# Side-chain replacements in a nanobody against a Crp/Fnr regulator

The target was a Crp/Fnr family transcriptional regulator from Flavobacteriaceae.

Target sequence: MIKRSEKMQYEFDRLLDDLKNENEDAFNELLGIYKQGSCRKGETLIQIHKPCTNLYWITSGIVKQYQDREDGTRYTKWFVFEGDLLSSPHSFKFGDPSSEGAEALEDCEFMYMSRADGDALCEKYSCVNTFFKLLAELYFIEANARVFFMQAYSAKEKYDHIMKYNSHMLLRLPQKEIASFLGIRKETLSRIRKYS

Starting nanobody: QVQLVESGGGLVQPGGSLRLSCAASRSFLLLLFSGWYRQAPGKERESVASHSRNGKTAYADSVKGRFTISRDNAKNTVYLQMNSLKPEDTAVYYCTTRFLFSFGESWGQGTQVTVSS

Predicted starting complex, target first:
Amino acid sequence: MIKRSEKMQYEFDRLLDDLKNENEDAFNELLGIYKQGSCRKGETLIQIHKPCTNLYWITSGIVKQYQDREDGTRYTKWFVFEGDLLSSPHSFKFGDPSSEGAEALEDCEFMYMSRADGDALCEKYSCVNTFFKLLAELYFIEANARVFFMQAYSAKEKYDHIMKYNSHMLLRLPQKEIASFLGIRKETLSRIRKYS
Amino acid sequence: QVQLVESGGGLVQPGGSLRLSCAASRSFLLLLFSGWYRQAPGKERESVASHSRNGKTAYADSVKGRFTISRDNAKNTVYLQMNSLKPEDTAVYYCTTRFLFSFGESWGQGTQVTVSS
């Protein structure tokens, strides 16, 4: 997807270790409140027009995030892979019906935590509250970089970036999904791949 | 912090085999995804193989049937078995991993594979 800076990667790598070093009980309770879940290819984890009250962590599989236009056209927003968080941020924060959806592109396994369980743990341990604050800051920085990537790069530049930093997408994703993410037709993608 | 160390590269004749290893400093109990990339001189880095937690694998067309990715959780090690090697496979090979709650990929330093008579 987007190359992280070395500073960003360092901060992500340290989040859990810092929590564990500060308070091992809080660390163990955080790991313990996540529940296990699974879904089949084509099933939704986040449904448009329904509240998203969970934070998801994909442990196996690929999830497509999308939004629909008023004319029913579906636009791919992002892909969530193993180790990444999945949520509908506005809906998760406020409980409103989600404006976005999330669909499994293959059979998926995941862990999830309810907003209520997360809040209770943050109230019990200030260091858990700090952990989620730092996580939110890092994902906010990535979200800003994602906006620039999607707006400022041509389809060829986006493809070249995927080749350089995330070529595993090219192995795992159908061409249809890659083309949708790039905002181009499948035929155009085939031409870019042929001459790249 | 996770450190990844690749080994098993070297010089091999066409048709030969090598097994690359990638050892992690952190337990693979939290390992979600592993991958191998390669970069030949003057070329862009390309993904060669990937392995997800549920055992699902994917391979570049150029290596399908010849390369096999696997892992050994007890040794915290990811492997790439490379058979029927060709001069075109000459590259520096890098491993990457994603761990539960690591929020990203860790990368190794790379190991050189040279396929030459």

All structures and binding outcomes here were computed, and none was measured.

## Step 1: F101R and G104L

In the binder's CDR3 loop, F101 lay against target L16, L31, Y34 and W57, while G104 grazed target R4. After F101R and G104L, the binder was predicted to bind far more loosely, and the starting sequence remained the working design. No reliable pose emerged, but a charged arginine probably suited that hydrophobic patch poorly.

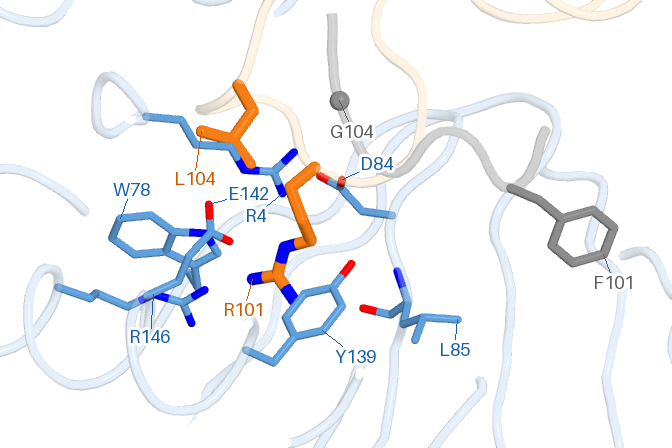
F101R and G104L overlaid on the earlier pose, with old side chains gray, new ones orange, and target residues, including R4, D84 and Y139, blue. In every panel, a dashed line is a polar contact in that particular model; a bond that most other predictions lack is treated as absent in the text.

## Step 2: R53G and F103L

Binder R53, in CDR2, brushed target T59 and S60. F103, in CDR3, nestled among target F12, L15, W57, F131, L135 and Y139, its backbone hydrogen-bonded to target R4. Introduced into the working design, R53G and F103L produced a predicted loss in binding and were dropped. The new contacts were uncertain, though leucine may have underfilled the ring's pocket.

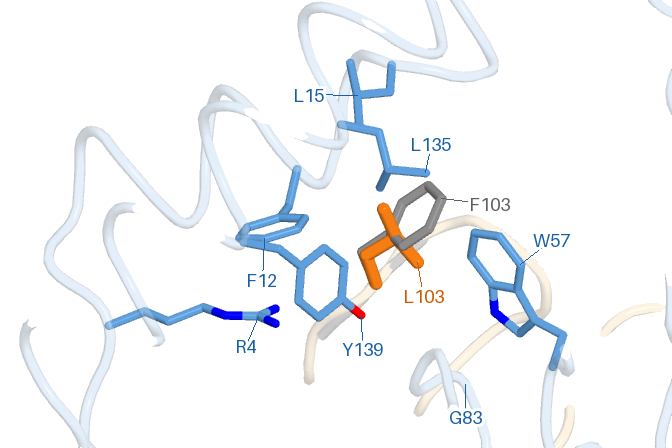
F103L among target F12, L15, W57, L135 and Y139.

## Step 3: F101I and F103V

These replacements removed both CDR3 rings that met target W57 and its hydrophobic neighbors. Their computed effect on binding was strongly negative, and neither was kept. The variant could not be placed with confidence. Both new side chains were still hydrophobic, suggesting that size and shape mattered too.

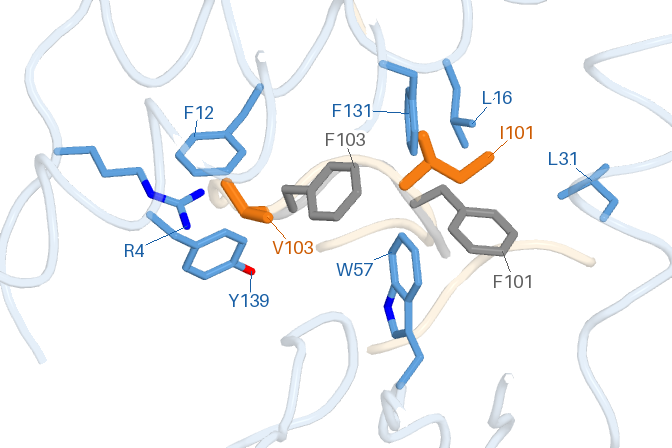
F101I and F103V overlaid on the earlier pose, near target F12, L31 and W57.

## Step 4: S52A and L100Q

Binder S52, in CDR2, lightly touched target S60, E82 and R172, while L100, in CDR3, rested on target M111. After S52A and L100Q, the binder was predicted to bind tighter and became the working design.

A52 grazed only target E82, and Q100 kept the contact with target M111. Binder R26 gained a hydrogen bond to the target's D13 backbone and binder F101 reached M111, while binder A58 left target L171. Glutamine may have suited a partly exposed site, but the two contributions could not be separated.

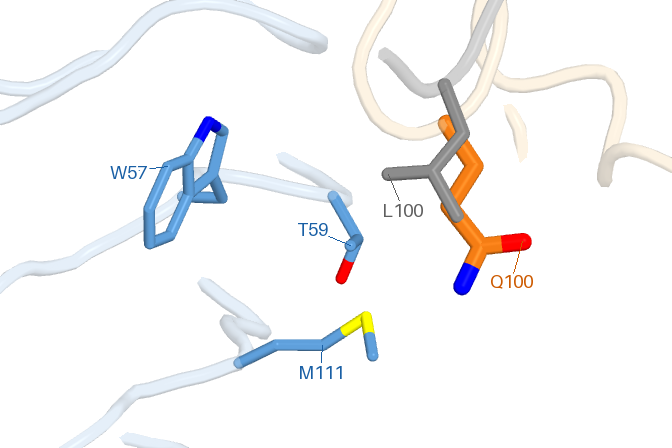
L100Q beside target W57, T59 and M111.

## Step 5: S102G and F103Y

Binder S102 skimmed target G83, while F103 filled its hydrophobic pocket and made backbone hydrogen bonds to target R4 and G83. Introduced into the working design, S102G and F103Y produced a large loss in predicted binding and were discarded. There was no dependable pose to inspect. Glycine may have loosened CDR3, or tyrosine's hydroxyl may have been costly to bury.

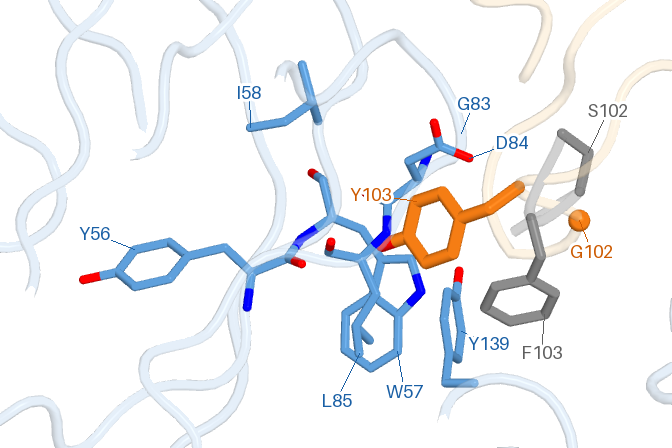
S102G and F103Y overlaid on the earlier pose, near target W57, G83 and Y139.

## Step 6: L29F and S102G

Binder L29, in CDR1, made only glancing contact with target L16, as S102 did with target G83. The modelled effect of L29F and S102G on binding was strongly negative, so the working design stood. The variant's placement was unresolved. A second setback involving S102G hinted that serine supported the loop's shape, although this replacement was never tried alone.

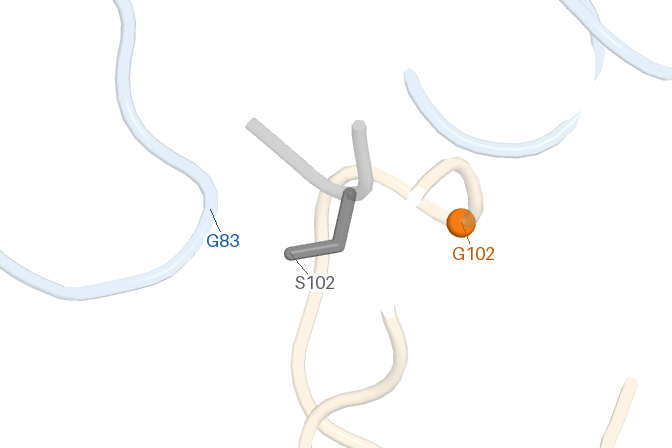
S102G next to target G83.

## Step 7: L32W and N54K

Binder L32, in CDR1, pressed against target T59 and E82, and N54, in CDR2, just reached target S60. After L32W and N54K, the binder was expected to bind much more loosely, and both were rejected. No trustworthy pose was found. Tryptophan was perhaps too bulky for leucine's space, though the lysine could also have contributed.

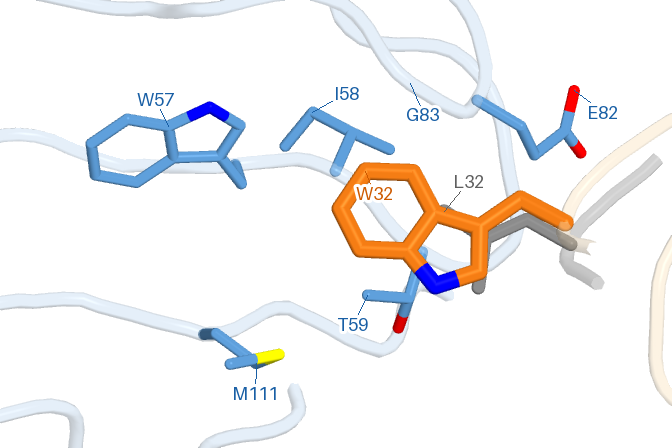
L32W near target W57, T59 and E82.

## Step 8: N54T and K56N

In the binder's CDR2, N54 brushed target S60, and K56 formed a salt bridge with target E106. Introduced into the working design, N54T and K56N produced a computed loss in binding and were set aside.

T54 still brushed S60, but N56 had no lasting target contact. Elsewhere, binder F103 gained packing with target L16 and L85, while binder F101 lost target Y34, among other shifts. Losing the charge pair was the simplest explanation.

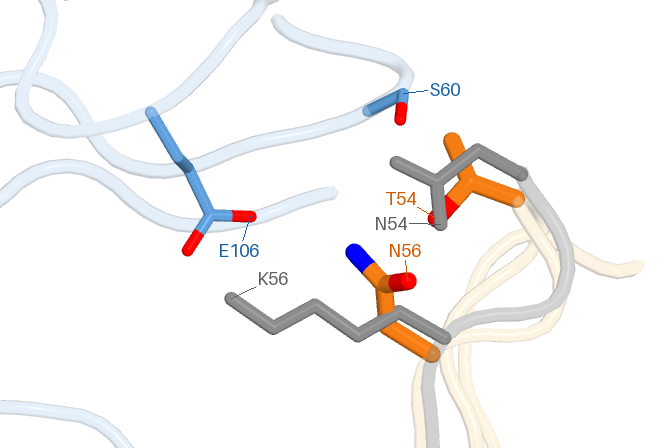
N54T and K56N with target S60 and E106.

## Step 9: F33Q and F101V

Binder F33, in CDR1, leaned on target E82 and R172, while F101 covered target L16, L31, Y34, W57 and M111. The predicted effect of F33Q and F101V on binding was sharply negative, and the working design was retained. The new contacts could not be assigned, but valine was probably too small to span the ring's patch.

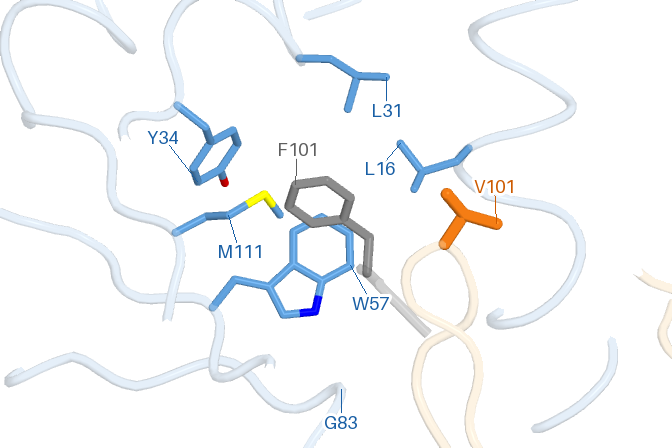
F101V amid target L16, L31, Y34, W57 and M111.

## Step 10: R26Y and L32F

In the binder's CDR1, R26 made a salt bridge with target D17 and a hydrogen bond to the target's D13 backbone, and L32 met target T59 and E82. After R26Y and L32F, the binder was predicted to bind far more loosely, so neither carried forward. The pose was uncertain. As in step 7, a ring at binder position 32 may have caused crowding, though the lost charge could have mattered too.

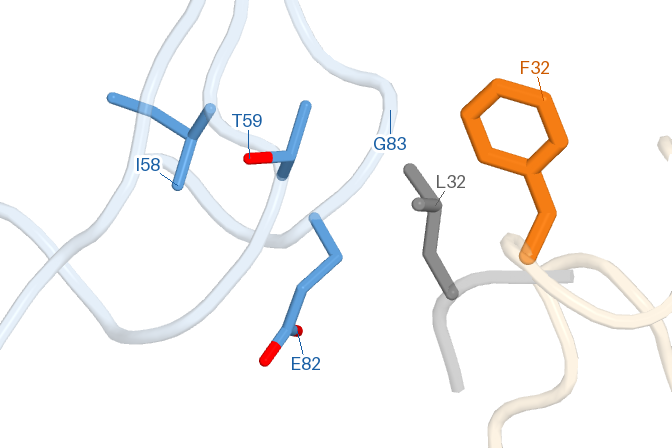
L32F overlaid on the earlier pose, beside target I58, T59, E82 and G83.

## Step 11: F101Y and F103I

Binder F101 and F103 occupied adjoining hydrophobic sites around target W57. Introduced into the working design, F101Y and F103I produced a steep loss in modelled binding and were abandoned. No convincing pose resulted. Isoleucine, like leucine and valine before it, may have been a poor substitute at 103, which left tyrosine's own effect unknown.

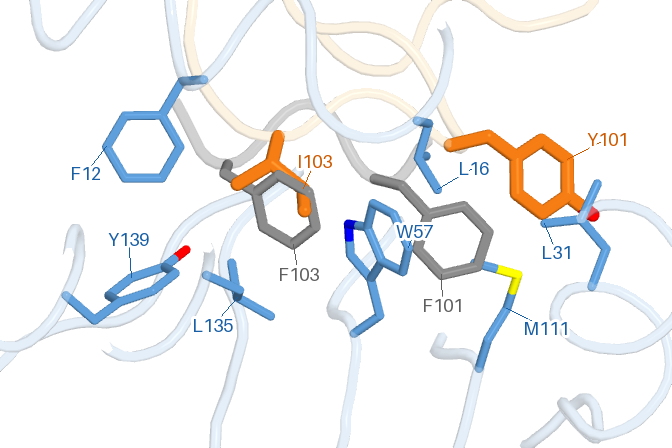
F101Y and F103I among target F12, L31, W57 and Y139.

## Step 12: R53Y and F101N

Binder R53 now formed a salt bridge with target E109, and F101 still lay on the patch around target L31 and W57. The expected effect of R53Y and F101N on binding was strongly negative, leaving the working design unchanged. Without a reliable pose, plausible causes were the missing charge and a small polar amide facing a hydrophobic surface.

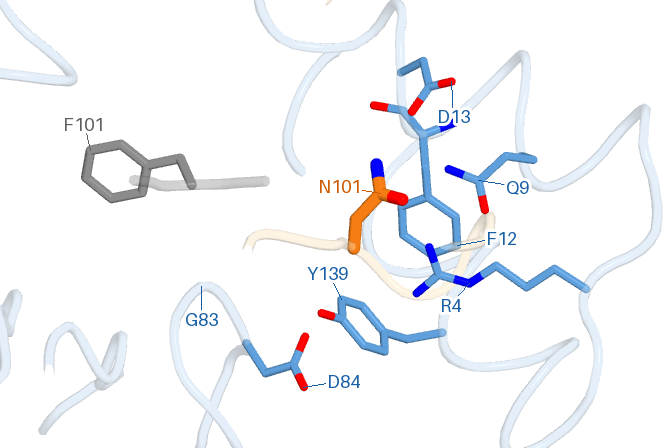
F101N overlaid on the earlier pose, with target R4, F12, D84 and Y139.

## Step 13: S50T and R98K

Binder S50, in CDR2, grazed target R172. R98, in CDR3, made a salt bridge with target D84 and a hydrogen bond to the target's E82 backbone. After S50T and R98K, the binder was predicted to bind tighter and became the working design.

K98 kept the salt bridge and traded the hydrogen bond for packing against target G83, while T50 lightly touched target H168, L171 and R172. Binder E44, A58 and Q100 gained contact with target K164, L171 and T59, respectively, and binder Q1 and R26 lost their polar links to the target's D13–D17 stretch. The nanobody may have settled into a slightly better fit.

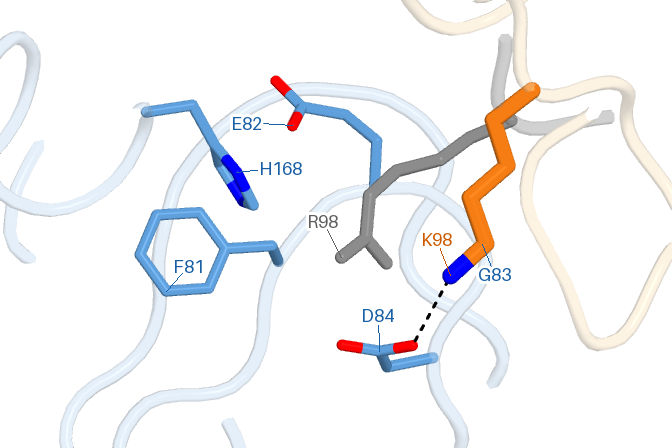
R98K beside target E82, G83 and D84.

## Step 14: F33A and Y59W

Binder F33 now rested on target H168, and Y59, in CDR2, skimmed target L171. Introduced into the working design, F33A and Y59W produced essentially no net change in predicted binding and were not adopted.

A33 only grazed target E82, and W59 remained marginal at L171. Binder K98 and Q100 lost their packing with target G83 and T59. The ring at 33 appeared dispensable, unless the tryptophan offset its removal.

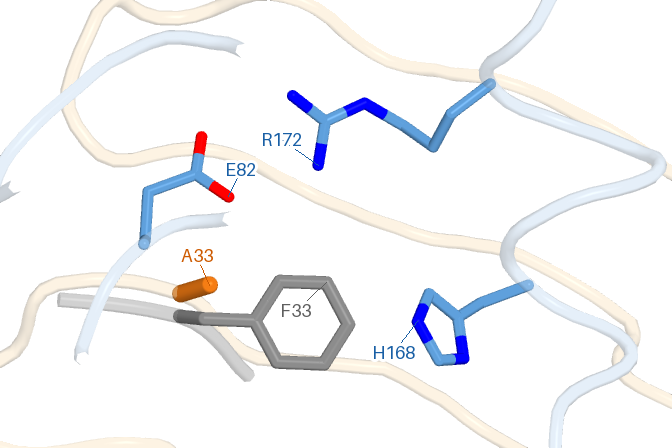
F33A near target E82, H168 and R172.

## Step 15: F101W and G104L

Binder F101 contacted target L16, L31, W57 and M111, while G104 scarcely reached target R4 and Q9. The computed effect of F101W and G104L on binding was positive, and both were kept.

W101 lay against target L31, Y34, W57 and M111, and L104 added packing with target Q9, F12 and D13, although binder F33 left target H168. Tryptophan probably preserved the aromatic fit while leucine covered more of the target helix. G104L had also appeared in step 1, which pointed to arginine as the likely problem there.

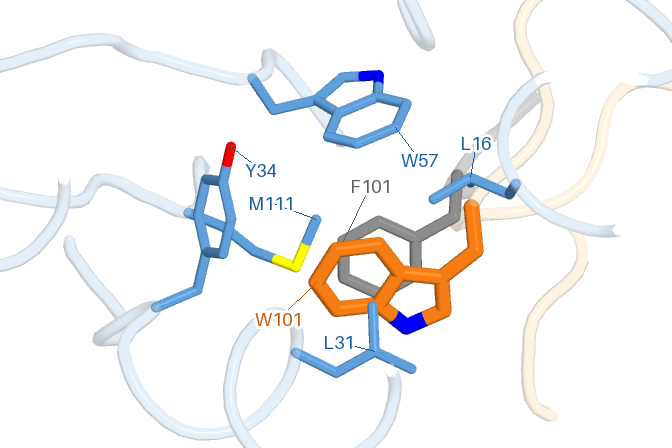
F101W among target L16, L31, Y34, W57 and M111.

## The resulting design

The best design carried S50T, S52A, R98K, L100Q, F101W and G104L. It had a confidently modelled interface and was predicted to bind far better than the starting nanobody.

Final sequence: QVQLVESGGGLVQPGGSLRLSCAASRSFLLLLFSGWYRQAPGKERESVATHARNGKTAYADSVKGRFTISRDNAKNTVYLQMNSLKPEDTAVYYCTTKFQWSFLESWGQGTQVTVSS

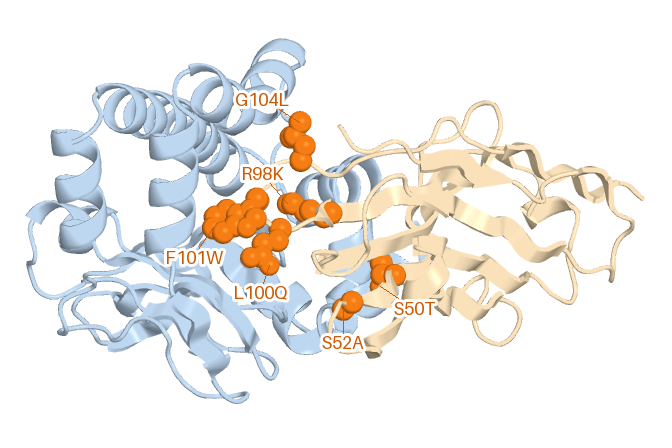
The final complex, with the target pale blue, the binder pale orange and the replaced side chains as orange spheres.

## What this target wants from a binder

The predictions favored a CDR3 that filled the hydrophobic surface around target W57 and F12, with tryptophan or phenylalanine at binder position 101, phenylalanine at 103 and, alongside W101, leucine at 104. Around that core, they favored positive side chains at binder 98 and 56, facing target D84 and E106, and leucine at 32. Binder framework residues Y37, E44 and S47 formed a second patch against target K164, S167, H168 and L171.

Replacements always came in pairs, so individual blame remained an inference. Even so, the predictions argued against small or charged residues at binder 101, replacing F103, glycine at 102, aromatic rings at 32 and removing the charge at 56.